Side-chain changes in a minibinder for FliS

The target was the flagellar secretion chaperone FliS: MNAYANQMNLYKNAQILNASPEQILMMLYDGAIRFCREAQVAMAAKDLRTQADKISRAMAIVTEFSNTLNREVGGEIAENLDALYAFMNRELVRANLEKDAGGVKTVEVLLSDLRETWAEAIDLNRKASHPVAATPPPPADNDENRPRFVVSM

The starting design was a 93-residue minibinder: DDLSDDDLEDIAEEAARDGDFTKLLEALLKLQRRYRKSGKPKELYKALKRFFRILKSFNSDDAFAFLILLGRSFGGGHIRRLRRFARRIPDDD

Structure prediction before any mutation:
């Protein structure tokens, strides 16, 4: 029993260590969405301990998204996303205090929309990297001119 | 800034119909900036949802390239930090 659980943890860690940046981001979005859904279930059951725990876990992921935004690459979009992440955390705090499952649902829907948009962008980029007769790929020089990344605290 | 929020919305709708990605992007980003700076998160949320919906419908290299750049803004430059953080998130609750 415990040896089996330890093997699953080792598998998860290996999966994360080998995951691309895009896969890591998608895994974190899925986690935050799941915690929002679990919080809503706990709210319906009046399980305040589980409600607060799942909201706190969702907020931790959203905070990490804010702390790891690449502002040099994203520019104004990164600033807009950061403002949206701040809204999500304020809404999760409010929804937890007021026991408002609707507020948690609002955050879940927004996270789901962002995840879908990001997943489609990854898929479109993968397809555009293959040679096509009608649509040329993005210029290679632009890929070489990526802005330097700034590590934030 | 001499354009109203309604003017920017009209410009964005016209640009979307015309397939003019540059004009669309300028109008929508300006509108989002106003909502962000004036503390209107519900309006910012609606504008971002519309923006992403319109971007997904565009069939142009510029819109596609911008979606890729946007995706990299979600933390691609901090992969080591994100990877460490992801290892602490339970995969089953």
């Amino acid at each position: 029993m415990n040896a089996y659980a330890n093997q699953m943890n080792l598998y998860k860690n290996a999966q994360i260590l080998n995951a691309s940046p895009e896969q890591i981001l998608m895994m974190l979005y899925d986690g935050a969405i799941r915690f929002c859904r679990e919080a809503q279930v706990a709210m319906a059951a009046k399980d305040l301990r589980t409600q607060a725990d799942k909201i706190s876990r969702a907020m931790a992921i959203v905070t990490e998204f804010s702390n790891t935004l690449n502002r040099e690459v994203g520019g104004e979009i990164a600033e807009n996303l950061d403002a949206l992440y701040a809204f999500m955390n304020r809404e999760l705090v409010r929804a937890n205090l007021e026991k408002d499952a609707g507020g948690v649902k609002t955050v879940e829907v927004l996270l789901s929309d962002l995840r879908e948009t990001w997943a489609e962008a990854i898929d479109l980029n993968r397809k555009a990297s293959h040679p096509v007769a009608a649509t040329p790929p993005p210029p290679a020089d632009n890929d070489e001119n990526r802005p330097r990344f700034v590590v934030s605290m | 800034d001499d354009l109203s929020d309604d003017d920017l919305e009209d410009i964005a709708e016209e640009a979307a119909r015309d397939g003019d990605f540059t004009k669309l992007l300028e109008a929508l980003l300006k509108l989002q900036r106003r909502y962000r700076k004036s503390g209107k998160p519900k309006e910012l949320y609606k504008a971002l949802k519309r923006f992403f919906r319109i971007l997904k419908s565009f069939n142009s290299d510029d819109a596609f390239a911008f979606l890729i750049l946007l995706g990299r803004s979600f933390g691609g430059g901090h992969i080591r930090r994100l990877r460490r953080f992801a290892r602490r998130i339970p995969d089953d609750d």

The site was largely helical. Binder helices 2 and 3 lay along target Glu76 to Phe87 and Leu110 to Glu120, helix 4 reached target Ile77 and Trp118, and helix 5 sat between target Ile16, Leu28 and Glu64. Every structure and outcome here is a computed prediction, with no measured affinity behind it. Each step altered the parent sequence, meaning the best design so far, and was compared with it.

Step 1 made Phe52→Met, Leu82→Phe and Asp93→Glu, and predicted binding was weaker. Binder Phe52 had rested on target Leu114 and Thr117, and binder Leu82 on target Thr68, while the tail aspartate only grazed FliS. No reliable complex emerged, so the cause remained open.

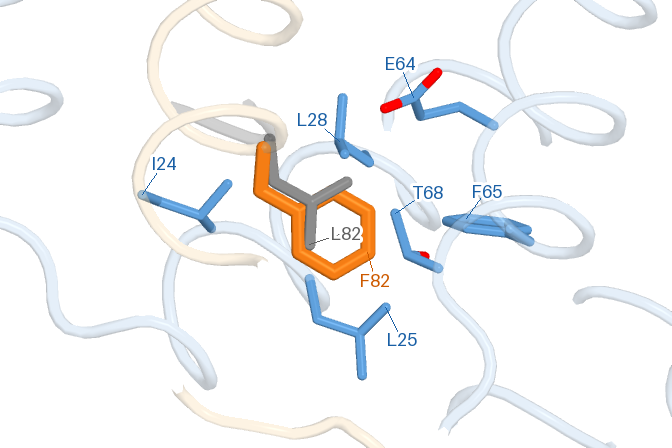
Leu82→Phe near target Ile24, Leu28 and Thr68, with the old side chain gray, the new one orange and target residues blue. Here and below, any dashes link polar atoms that lie close in one sampled model; the text goes by what most predictions agree on, which may be fewer bonds.

Step 2 brought Pro41→Ala, Leu48→Met and Arg87→Gln, and predicted affinity was higher. The alanine kept the contact with target Phe87, and the glutamine that with target Ile16. Methionine added target Leu81 to Asn80 and Leu84, perhaps because its flexible chain reached further. The binder also shifted, so no single change could be credited. This became the parent sequence.

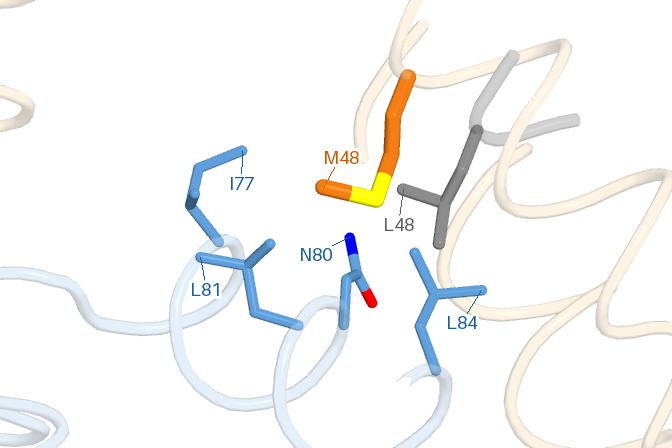
Leu48→Met with target Asn80, Leu81 and Leu84.

In step 3, Leu25→Trp, Arg33→Phe, Gln87→Glu and Pro90→Trp were together expected to hurt. The docking was too uncertain to interpret. Phenylalanine could not replace the salt bridge from binder Arg33 to target Glu76, and glutamate put a charge where glutamine had met hydrophobic target Ile16.

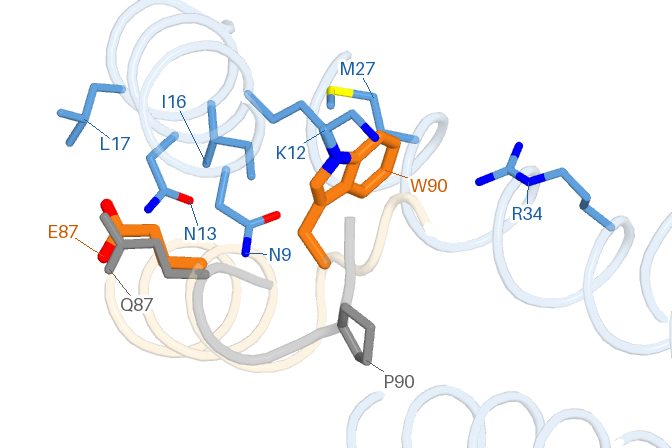
Pro90→Trp and Gln87→Glu near target Lys12, Ile16 and Met27.

Step 4 combined Phe52→His, Leu69→Phe, Ala86→Leu and Pro90→Trp, and predicted binding was much weaker. There was no dependable model of the complex. Binder Ala86 had fitted against target Ile16 and Leu28, and binder Leu69 against target Val73, so larger side chains may have crowded these spots.

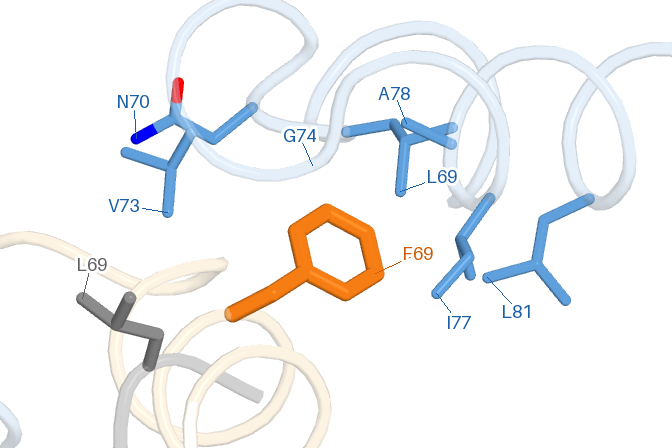
Binder Leu69→Phe near target Val73, Gly74 and Ile77.

With Ser73→Thr, Arg83→Gln and Asp92→Asn in step 5, predicted affinity was lower. Threonine added contacts with target Gly74 and Trp118. However, binder Arg83 had hydrogen-bonded to the backbone of target Ile16 and Ala19, whereas the shorter glutamine bonded only to Leu17. Neutral asparagine gave up a salt bridge to target Lys54 and a backbone bond to Arg34. These polar losses probably outweighed the added packing.

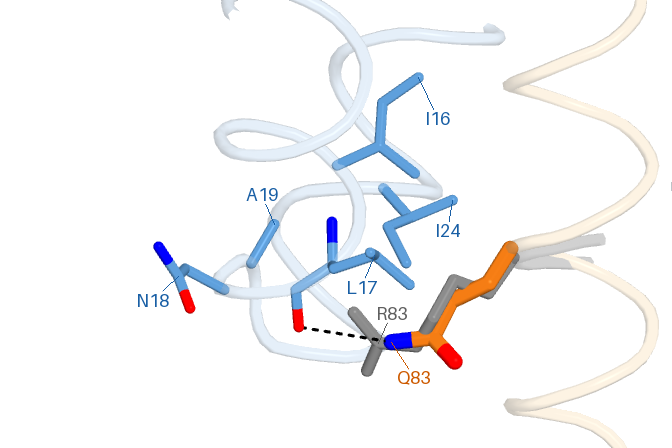
Arg83→Gln with target Ile16, Leu17 and Ala19.

Step 6 introduced Arg33→Lys, Phe64→Ser and Phe85→His, and predicted binding was about the same. Lysine preserved the salt bridge to target Glu76, and histidine covered target Leu28, Ala60, Ile61 and Glu64 as phenylalanine had. Serine lost the contact with target Ala128, suggesting that this edge mattered little. The parent sequence was kept.

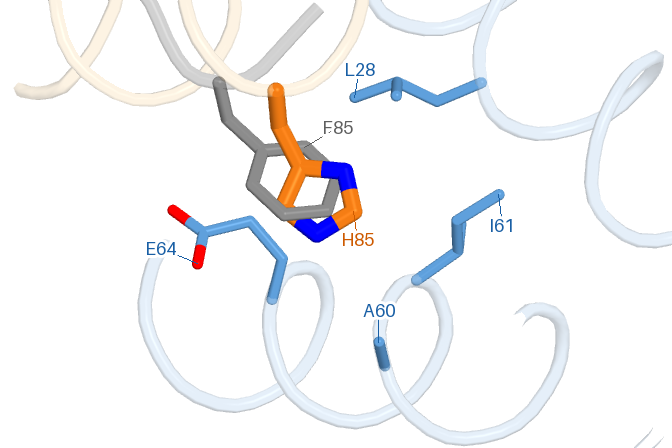
Phe85→His with target Leu28, Ala60, Ile61 and Glu64.

Step 7 made Glu26→Gln, Ile79→Val and Arg83→Lys, and predicted affinity was far lower. Binder Glu26 had no lasting target partner, while binder Ile79 had touched target Pro21. Lysine retained the charge at 83 but lacked the guanidinium group that lets arginine bond to several backbone carbonyls. That explanation was tentative, since no trustworthy arrangement was found.

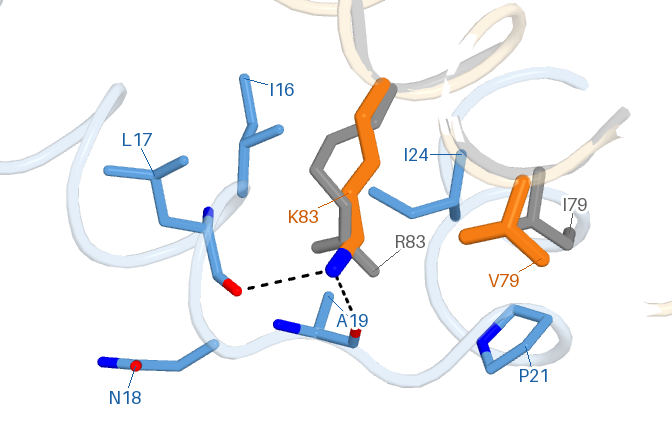
Arg83→Lys and Ile79→Val near target Ile16, Ala19 and Pro21.

The changes of step 8, Lys56→Thr, Leu69→His, Leu82→Met and Arg83→Ile, were expected to hurt. Threonine could not keep the salt bridge to target Glu120, and isoleucine had no side-chain donors for the target backbone. Binder Leu82 had been nestled among target Ile24, Leu28, Glu64 and Thr68. The new contacts could not be read with confidence.

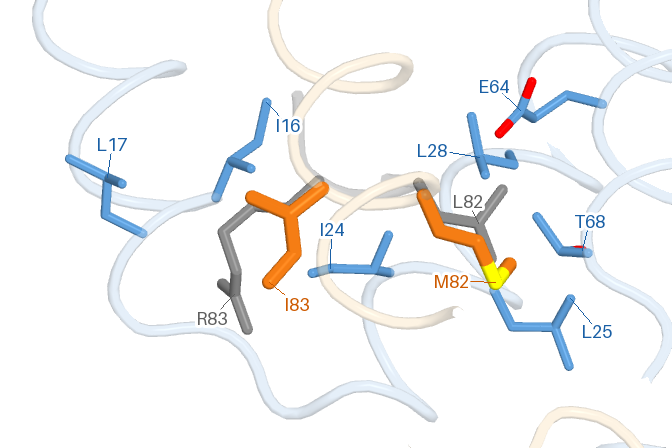
Leu82→Met and Arg83→Ile near target Ile16, Ile24 and Leu28.

Step 9 brought Leu29→Gln, Lys49→Arg, Gly75→Ile and Pro90→Leu, and predicted binding was much stronger. Binder Gly75 had made no steady contact, but isoleucine reached target Pro21, Glu22, Leu25, Thr68 and Trp118. At 90, leucine lay on target Met27 and Leu28, where proline had touched Arg57. Arginine kept the salt bridge to target Asp113, while glutamine let go of target Ile77. The binder moved, and burial of more hydrophobic surface plausibly drove the gain, though no change was isolated. All four entered the parent sequence.

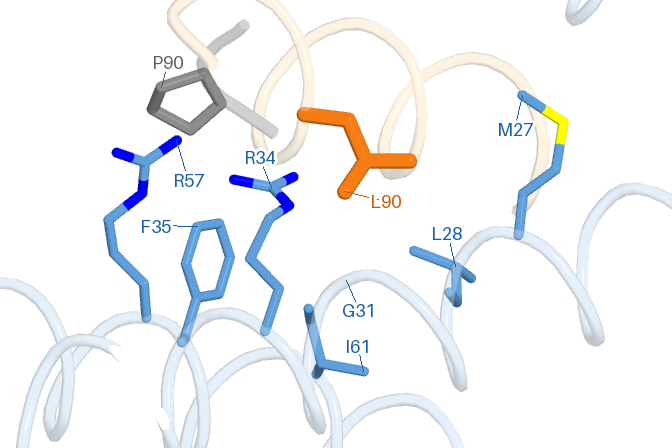
Pro90→Leu near target Met27, Leu28 and Arg57, with the old binder laid onto the new pose.

For Asn59→Asp, Ser73→Thr and Leu82→Trp in step 10, predicted affinity was much lower. Position 59 stayed clear of FliS, and threonine added target Gly74 and Ala78. Tryptophan gained target Leu25 and a hydrogen bond to Thr68 but lost Leu28, while binder Ile75 lost target Thr68. The bulky ring may have disturbed its neighbours, although the contacts did not explain so large a drop.

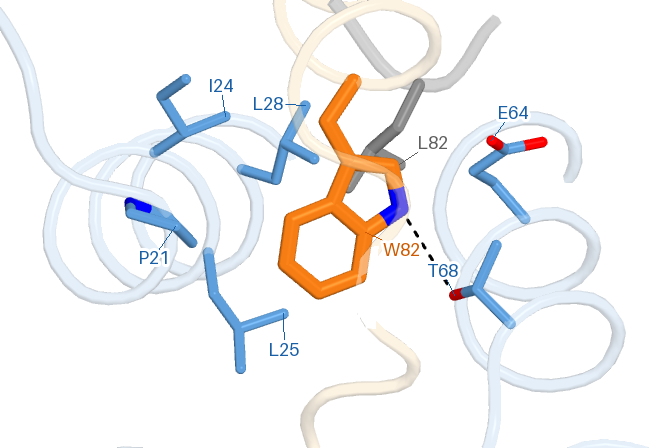
Leu82→Trp with target Ile24, Leu25, Glu64 and Thr68.

Step 11 combined Phe52→Asp, Gly76→Leu, Ala86→Leu and Ile89→Gln, which were expected to hurt badly. No convincing complex formed in the model. Aspartate put a negative charge where a ring had rested on target Thr117 and acidic Glu120, and glutamine replaced a hydrophobic partner of target Ile61. Position 86 was again enlarged, and the loop lost a glycine whose backbone had bonded to target Thr68.

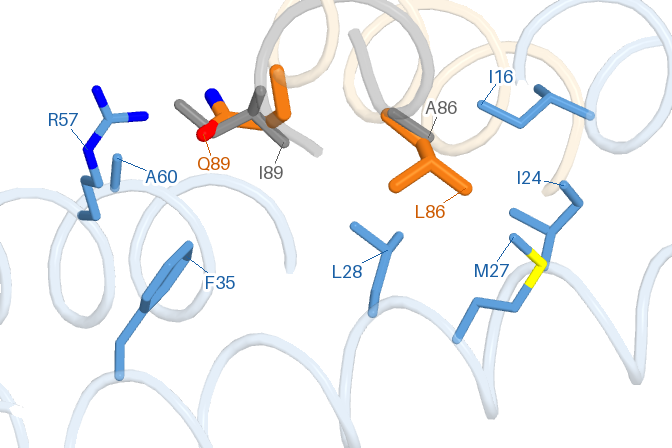
Ala86→Leu and Ile89→Gln near target Ile16, Leu28 and Arg57.

After Lys42→Tyr, Leu69→Lys, Gly71→Thr and Gly76→Arg in step 12, predicted binding was far weaker. Tyrosine reached target Leu110 and lysine lay on target Val73, while threonine, like the glycine before it, only brushed target Trp118 and Asn125. Arginine at 76 lost the backbone bond to target Thr68, and binder Phe74 lost target Leu81. The loop may have depended on a backbone shape that glycine adopts easily.

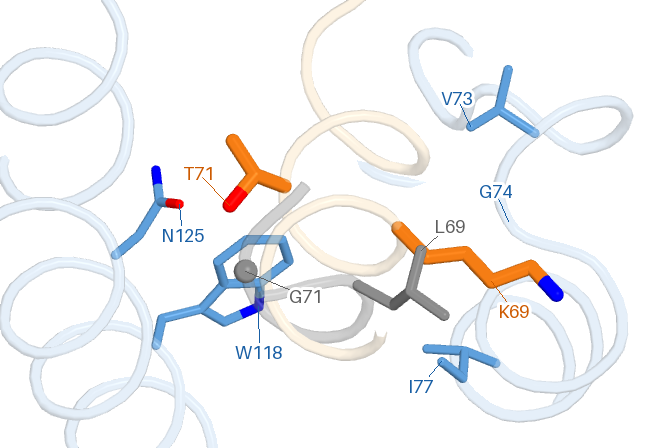
Gly71→Thr and Leu69→Lys near target Val73, Trp118 and Asn125, with the old binder laid onto the new pose.

Step 13 made Arg33→Tyr, Ala41→Glu, Phe85→Tyr and Leu90→Pro, and predicted affinity fell sharply. The changes removed the positive partner of target Glu76, placed a charge beside target Phe87 and withdrew the leucine from target Met27 and Leu28. Tyrosine at 85 added a hydroxyl that may not have fitted near target Ala60 and Ile61. With the binder's placement uncertain, these effects could not be separated.

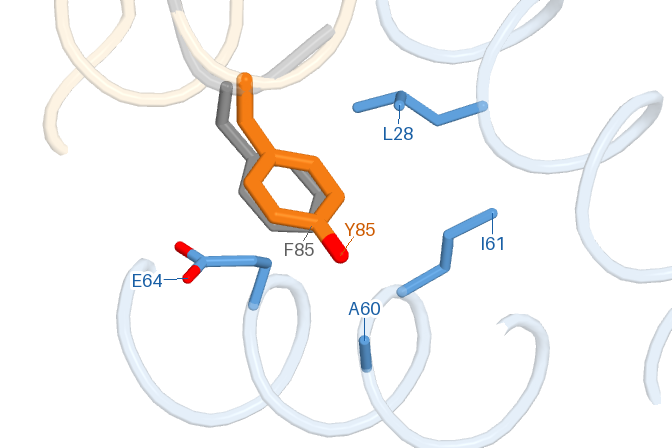
Phe85→Tyr near target Leu28, Ala60, Ile61 and Glu64.

In step 14, Tyr45→Leu, Ser73→Thr and Asp91→Arg were expected to help. Leucine gave up tyrosine's hydrogen bond to target Asp113 but added Leu114 to Leu84 and Leu110, an entirely hydrophobic set. Threonine kept the backbone bond to target Asn70 and added Gly74 and Ala78. Aspartate at 91 had only grazed target Asn9, whereas arginine lay against it and made a backbone bond to target Arg57. Since Thr73 had also appeared in two poorer designs, its own contribution was unclear. All three changes were carried forward.

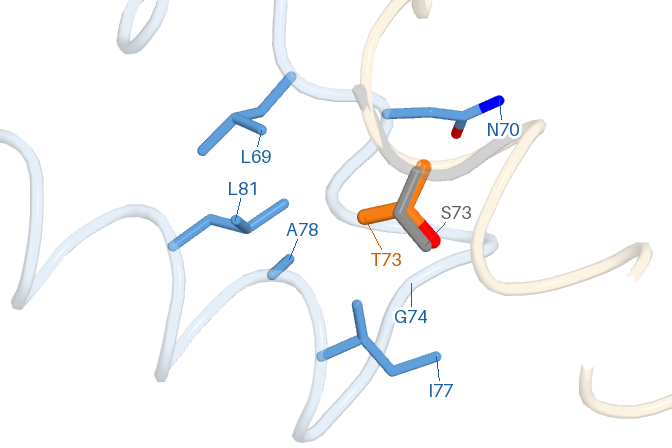
Ser73→Thr with target Asn70, Gly74, Ile77 and Ala78.

Step 15 brought Arg49→Gly, Phe74→Ser, Arg83→Gln and Asp93→Ala, and predicted binding was much weaker. Glycine erased salt bridges to target Asp113 and Glu116. Binder Phe74 had sat among target Leu25, Leu81, Leu114 and Trp118, but serine left that pocket for target Leu69 and Asn70. Glutamine lost the bonds to the target backbone, while position 93 remained marginal. The binder shifted, probably because several anchors went at once.

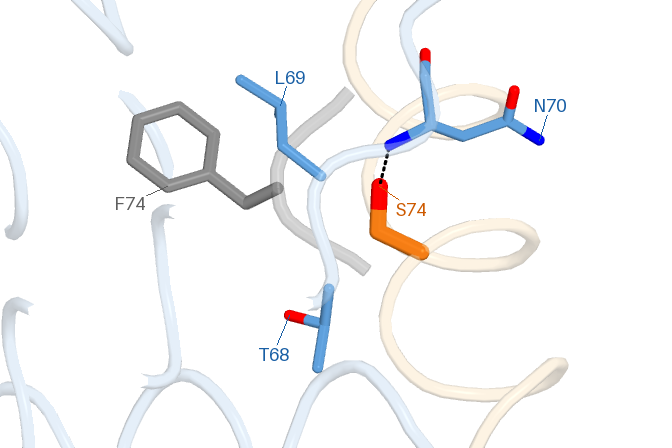
Phe74→Ser near target Thr68, Leu69 and Asn70, with the old binder laid onto the new pose.

The best design came from step 14 and held the changes of steps 2, 9 and 14. Its modelled interface was confident, and its predicted binding was far stronger than that of the starting design.

Its sequence was: DDLSDDDLEDIAEEAARDGDFTKLLEALQKLQRRYRKSGKAKELLKAMRRFFRILKSFNSDDAFAFLILLGRTFIGGHIRRLRRFAQRILRDD

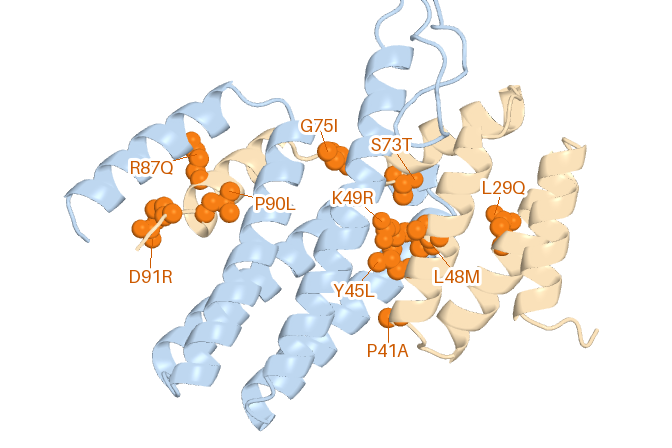
The final complex, with the target pale blue, the binder pale orange and side chains that differ from the start as orange spheres.

Because changes always came in groups, the lessons for single positions were inferences. The predictions favored hydrophobic side chains on the nonpolar patches of FliS: binder Phe74 and Ile75 by target Leu25 and Trp118, binder Leu45 and Met48 along target Leu81, Leu84 and Leu110, and binder Phe52 over target Thr117. Around target Leu28 they favored binder Leu82, a small Ala86, Leu90 and a compact ring at 85, where phenylalanine or histidine served.

They also favored positive side chains at binder 33, 49 and 56, facing target Glu76, Asp113 and Glu120. Arginine in particular was preferred at 83, against the backbone of target Ile16, Leu17 and Ala19, and glycine at 76 in the loop. What they suggested avoiding was removal of those charges, extra bulk at 82 or 86, tryptophan at 90, and small or polar replacements for the rings at 52 and 74.